Shaping a minibinder for a bacterial PH domain-containing protein

Greasy side chains reward a binder that covers them, but exposed backbone groups give up their water readily only when offered a hydrogen bond in return. The site on this PH domain-containing protein from Acidobacteriota presents both, with a hydrophobic helical surface beside strands and a glycine-containing loop. The problem is to serve the two kinds of surface with one 79-residue minibinder.

Target sequence: MTTEKIERNKWIDAVGKLISLTQERKLVWRVTYGQATGWDSPPTLYEATYGSKTLRLSGQQLYLVEPESDAAWEFPETEATAHLLEAVQYQIVGVGGFLDELLAEAV

Starting binder sequence: MDSLLDNPLFQRFAEELRERLGPDMISEDQIAVAFSLFLEYVREVRKRNGDLSDEEIEEQLKRFVRLFAAELRRLQEEQ

The predicted pose of the binder on its target:
């Protein structure tokens, strides 16, 4: 197992904890609105306070933002980040699996 | 600066969704999430079928909203 694979697994595990906290509603997300520029722009941002820091999720891009700085640290993108997005969206709206079913039946 | 609330497609989507569900049945955050799912759906349709006309987008919007609202109501009734 390479050093890169070990570090990637650590990030997967870290995001996995965020997923669990989100599902348990110990990590509560809210919508913040970004600039909408068309079909390819992410129009919706999600934010949650975790301790003294802010987590920001835009699509599958997850950031850790310090409260009094413009500095943001981007988590390495993994398959777990897509699952976090699903958990966040489910926490807010309560509908899961709908898109997959719709796409499987449509076009 | 501009926000999602100023986006004409979002405004159209939100209008249709609120009309289907009733004005107090869905929050602004929930509408924003639903819209994000709609955009993901449309992006996938475009990949499969090519670009959509404005009329086709409106058709997909109405279809998505109808099915999404029905699913949300069903889940809420199941508790």
């Amino acid at each position: 197992m390479t050093t890169e694979k070990i570090e990637r697994n650590k990030w997967i595990d870290a995001v996995g904890k965020l997923i669990s906290l989100t599902q348990e509603r110990k990590l509560v997300w809210r919508v913040t609105y970004g600039q909408a520029t068309g079909w390819d722009s992410p129009p919706t941002l999600y934010e949650a306070t975790y301790g003294s820091k802010t987590l920001r999720l835009s699509g599958q891009q997850l950031y850790l933002v310090e409260p009094e700085s413009d500095a943001a640290w981007e988590f390495p993108e993994t398959e777990a980040t897509a699952h976090l997005l699903e958990a966040v969206q489910y926490q807010i709206v309560g509908v899961g699996g709908f898109l997959d079913e719709l796409l499987a039946e449509a076009v | 600066m501009d926000s999602l609330l100023d986006n004409p497609l979002f405004q159209r989507f939100a209008e249709e969704l609120r009309e289907r569900l009733g004005p107090d049945m869905i929050s602004e955050d929930q509408i924003a999430v639903a819209f994000s799912l709609f955009l993901e759906y449309v992006r996938e349709v475009r990949k499969r079928n090519g670009d959509l006309s404005d009329e086709e987008i409106e058709e997909q919007l109405k279809r998505f909203v109808r099915l999404f609202a029905a699913e949300l109501r069903r889940l809420q009734e199941e508790q």

All structures and effects described here come from computation, with none determined by experiment.

The binder's second helix initially runs across the site, setting Val33 against target Tyr46, Gln89, Ile92 and Val93. Its third helix covers target Val95, Phe98 and Leu102. Each variant carries substitutions in the binder and is compared with the parent, the best design up to that point.

The N49K variant's predicted affinity is about the same as the parent's. Asn49, on the second helix, only brushes target Val107, whereas the longer lysine donates a hydrogen bond to the backbone of target Ala106. A bond at this exposed edge may gain little over one to water. The parent stays.

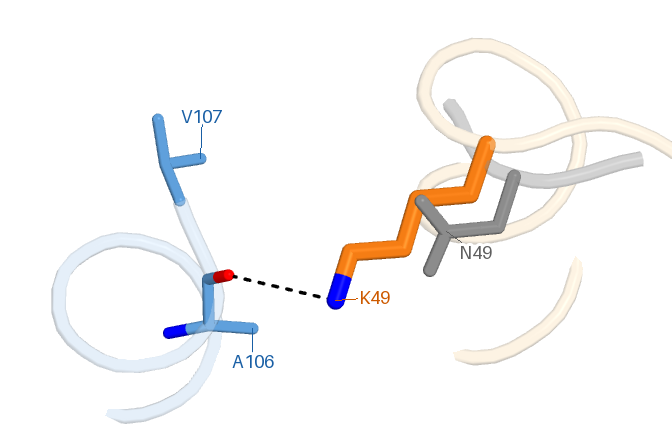
N49K beside target Ala106 and Val107, with the old side chain gray, the new one orange and target residues blue. The close-ups each come from a single predicted structure, whose polar contacts are dashed; the discussion ignores those that don't recur across predictions.

The D29M+A32S variant is predicted to engage the target less strongly than the parent, and is dropped. Both original residues lie against target Val31, and Ala32 also meets target Tyr33. The variant has no reliable modelled pose. Methionine's bulk or serine's polarity might disturb this strand surface, but the two cannot be separated.

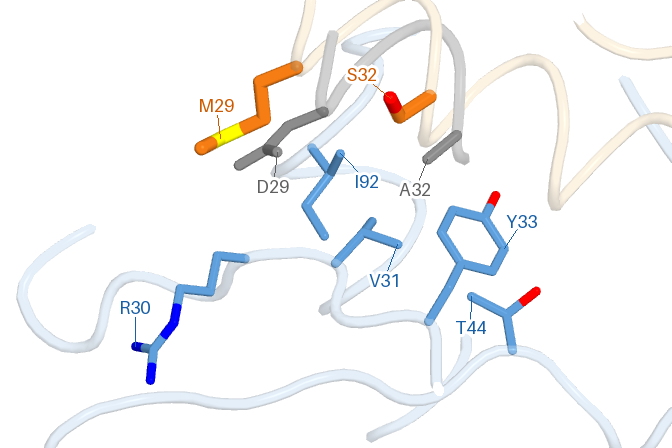
D29M+A32S near target Val31, Tyr33 and Thr44.

Per the model, E40I+R48K probably impairs recognition, so it too is set aside. Binder Glu40 rests on target Leu99, and Arg48 hydrogen-bonds to the backbone of target Leu103. Isoleucine is less favorable in a helix and lysine has less reach than arginine, but with the variant's placement uncertain, neither explanation can be checked.

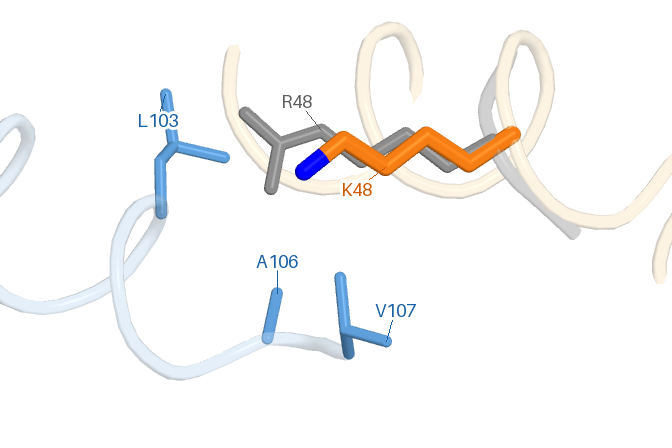
R48K with target Leu103, Ala106 and Val107.

For E44K+L75M, computed affinity is essentially unchanged, and the parent remains. Lysine lies against target Leu103 as Glu44 does, suggesting that the carbon stem matters more here than the charge. On the third helix, Leu75 covers target Val95, while methionine only skims target Tyr90 and Gly94.

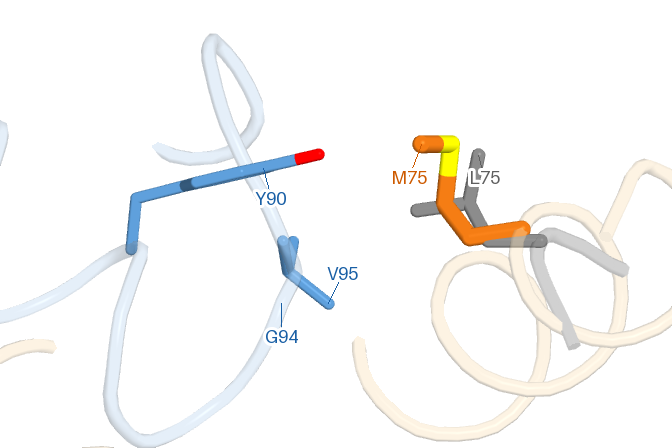
L75M near target Tyr90, Gly94 and Val95.

The L39H variant is predicted to engage the target far more strongly than the parent. Leu39, on the second helix, has no lasting contact. Histidine hydrogen-bonds to the backbone of target Gly38 and nestles against target Trp39 and Pro43, and binder Leu4 now reaches that proline too. A flat ring with polar nitrogens plausibly suits a loop offering both rings and bare backbone. This variant becomes the parent.

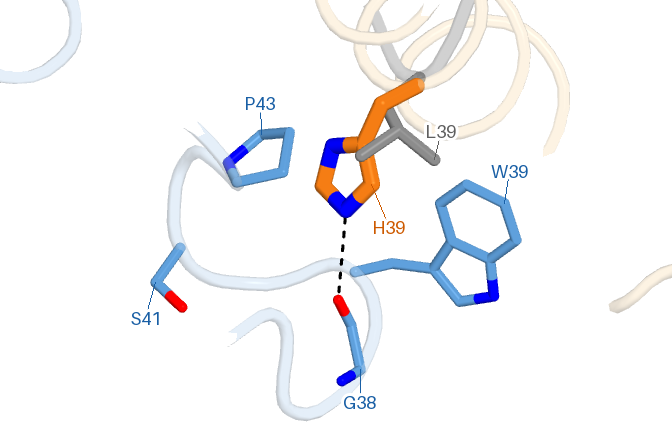
L39H among target Gly38, Trp39, Ser41 and Pro43.

In the model, S36F+R46Y probably impairs recognition severely and is rejected. Binder Ser36 hydrogen-bonds to target Thr44, and in this parent Arg46 leans on target Trp39. No dependable pose emerges for the variant. Phenylalanine cannot make serine's bond and may crowd the strand, although the tyrosine could also be responsible.

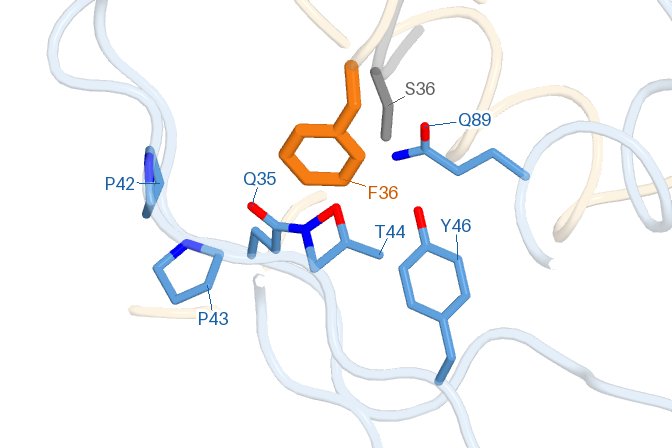
S36F with target Pro43, Thr44, Tyr46 and Gln89.

The Y41T+F68L variant has lower predicted affinity and is not kept. Binder Tyr41 spans target Leu99, Leu102 and Leu103, of which threonine retains only Leu103. Binder Phe68 covers target Val93, Val95 and Phe98, and leucine loses Val93, as does binder Gln30. Although binder Leu67 picks up target Leu102, the smaller pair apparently leaves the hydrophobic surface less well covered.

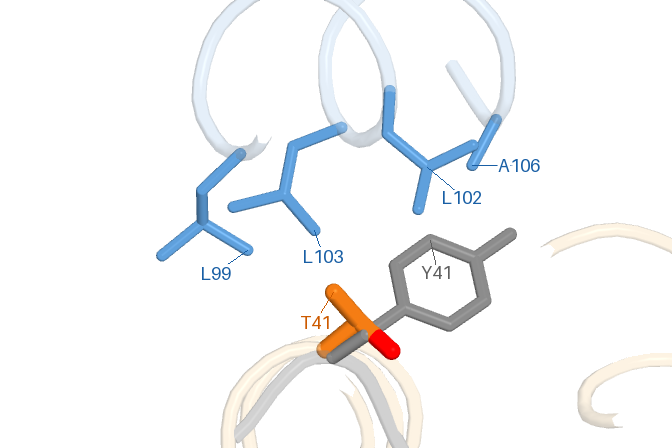
Y41T facing target Leu99, Leu102, Leu103 and Ala106.

The M1S+E77A variant is modelled as engaging the target more strongly than the parent. Neither position, one at the amino terminus and one late in the third helix, holds a steady contact before or after, so contacts do not explain the gain. Both substitutions join L39H in the new parent.

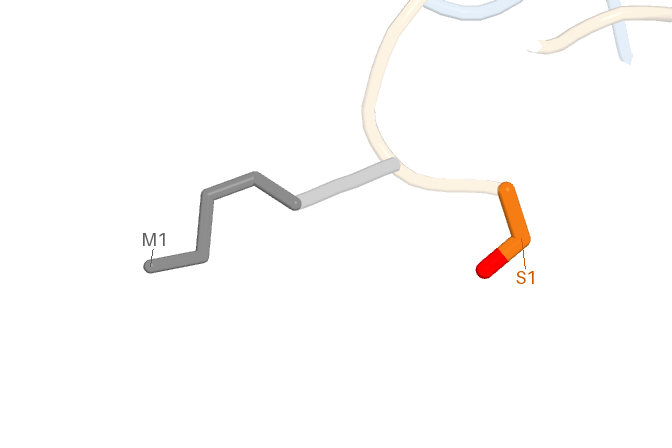
M1S, with the old binder laid onto the new pose and no target residue near enough to draw.

Per the model, D2M+S3F probably leaves recognition intact. In the binder's amino-terminal loop, Asp2 grazes target Gly34 and Gln35, and Ser3 grazes Gly34. Methionine makes no lasting contact, while phenylalanine settles against Gln35. This exchange brings no clear benefit, and the parent stands.

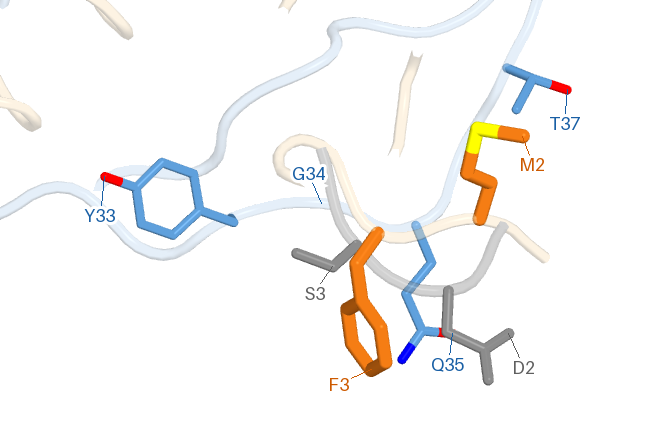
D2M+S3F near target Tyr33, Gly34, Gln35 and Thr37.

With R46M, predicted affinity stays about level, and the parent is retained. Methionine lies against target Trp39 just as arginine does. A long side chain beside the indole seems sufficient, with no need for positive charge.

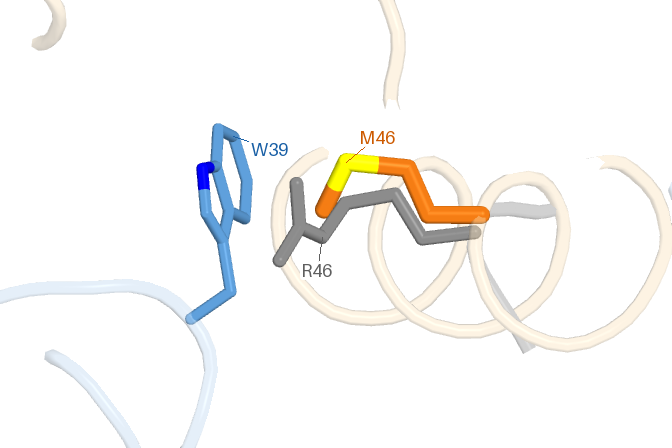
R46M against target Trp39.

The S3T+L9A variant is expected to engage the target far less strongly than the parent, and is discarded. Threonine lightly touches target Tyr33 and Gln35 as well as Gly34. Alanine, on the first helix, still meets target Trp39, but with much less surface than leucine. Elsewhere, binder Ser36 and His39 lose their hydrogen bonds to target Thr44 and Gly38, and binder Val42 leaves Trp39. New contacts from binder Glu28 and Ala32 to the strands apparently fail to compensate. The pattern suggests a shifted fit, which cannot be assigned to either substitution alone.

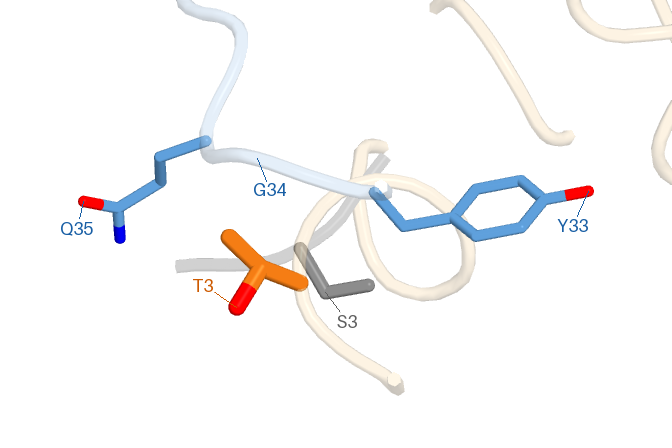
S3T beside target Tyr33, Gly34 and Gln35.

According to the model, S1T+E71T probably preserves recognition without improving it, so the parent holds. Thr1 makes glancing contact with target Tyr33 and Gly34, where serine has nothing steady. On the third helix, Thr71 meets target Phe98 as glutamate does, suggesting that this contact needs no charge.

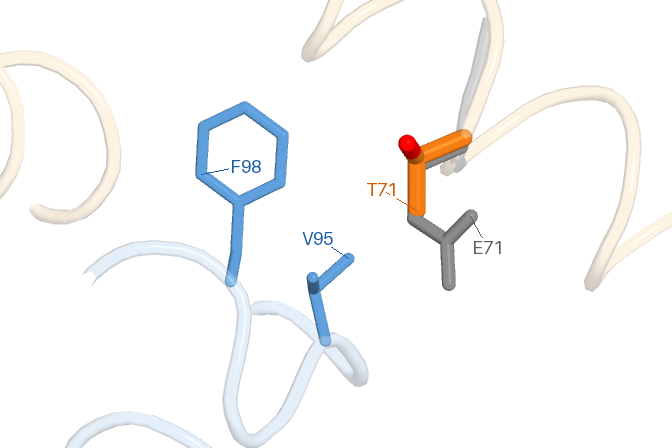
E71T near target Val95 and Phe98.

For S3F alone, computed affinity is again close to the parent's. The ring rests on target Gln35, replacing serine's faint touch on Gly34. However, binder Leu4, Asn7 and Asp29 lose their hydrogen bonds to target Gly34, Ala36 and Tyr33, respectively. The gain and losses may cancel, and the substitution is not adopted.

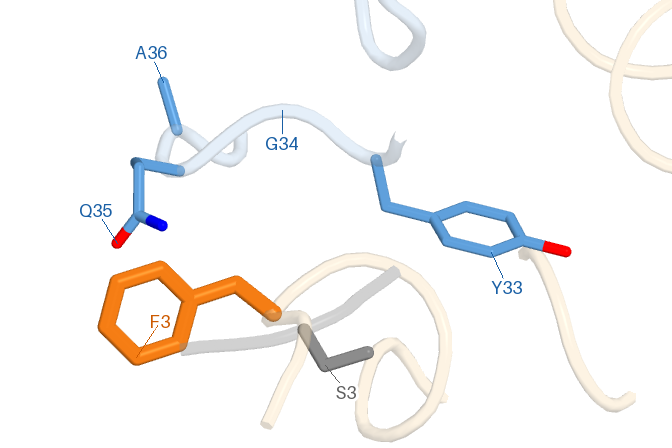
S3F with target Tyr33, Gly34, Gln35 and Ala36.

The D2M+N49L variant is predicted to engage the target about as strongly as the parent, which remains in place. Methionine brushes target Ala36 in addition to the Gly34 and Gln35 that aspartate reaches. Leucine gives up asparagine's slight contact with target Val107. Both positions appear too peripheral for added hydrophobicity to pay.

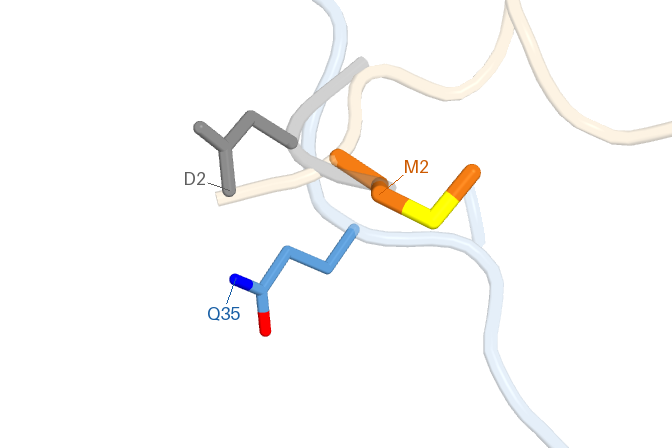
D2M beside target Gln35.

Per the model, R43K+R63K probably leaves recognition much as it is, and the parent is kept. Binder Arg43 hydrogen-bonds to the backbone of target Trp39, whereas lysine merely grazes target Trp39 and Asp40. On the third helix, Arg63 skims target Leu102 and Glu105, and lysine only Leu102. The Arg43 bond therefore looks dispensable.

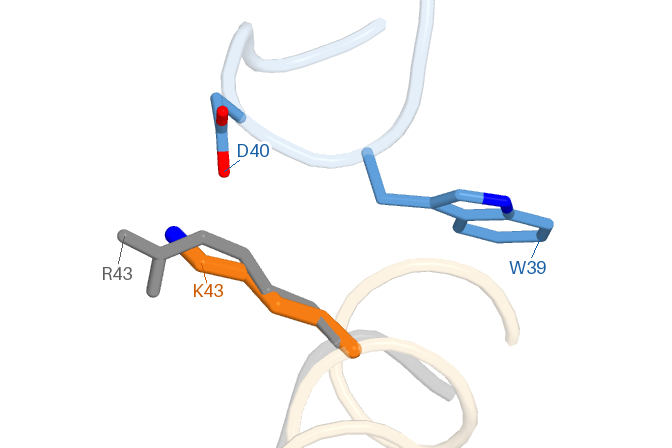
R43K near target Trp39 and Asp40.

The H39Q+R48K variant's predicted affinity is lower than the parent's, and it is not carried forward. Glutamine hydrogen-bonds to target Ser41 but forfeits histidine's contacts with target Gly38, Trp39 and Pro43. Lysine loses arginine's bond to the backbone of target Leu103, only brushing that residue and Val107. Binder Leu4, Asn7 and Phe35 also lose contacts with the target loop, while binder Glu28, Asp29 and Ala32 gain others on the strand. Either substitution could contribute, since R48K never appears alone.

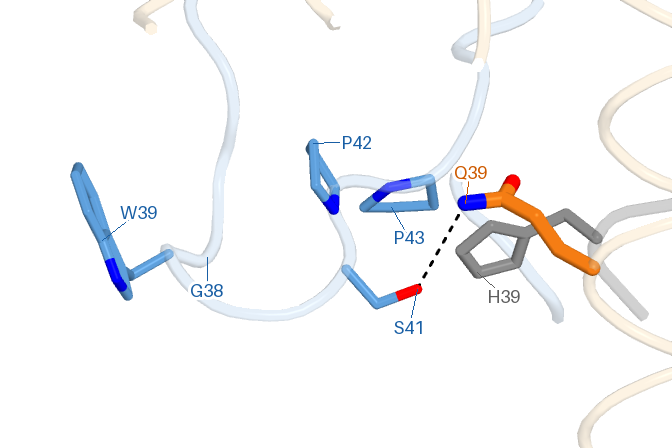
H39Q among target Gly38, Trp39, Ser41 and Pro43.

The best design overall is M1S+L39H+E77A. It has a confidently modelled interface and is predicted to bind far better than the starting design.

Final binder sequence: SDSLLDNPLFQRFAEELRERLGPDMISEDQIAVAFSLFHEYVREVRKRNGDLSDEEIEEQLKRFVRLFAAELRRLQAEQ

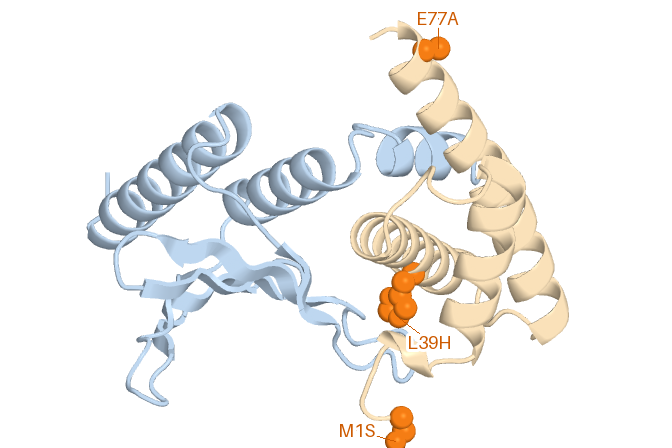
The final complex, with the target pale blue, the binder pale orange and side chains that differ from the start as orange spheres.

The predictions favor a binder that holds the target's loop and helical surface together. The clearest preference is histidine at binder position 39, offering a hydrogen bond to target Gly38 and a ring to target Trp39 and Pro43. Binder Leu9, Val42 and a long side chain at 46 also meet that tryptophan. On the helical surface, the predictions favor the aromatic pair Tyr41 and Phe68, accompanied by binder Val33 and Phe64, whose roles are untested. Between these regions, small side chains at binder positions 32 and 36 appear suitable, with Ser36 bonding to target Thr44, and Arg48 secures the far end at target Leu103. Apart from His39, these preferences rest largely on contacts and paired substitutions.

The changes to avoid, on the same tentative evidence, are shrinking Leu9 or the aromatic pair, adding bulk at 36, altering 29 and 32 together, and shortening Arg48. Binder positions 2, 43, 44, 49, 63, 71 and 75 tolerate the replacements tried, and an extra contact at the rim brings little predicted benefit by itself.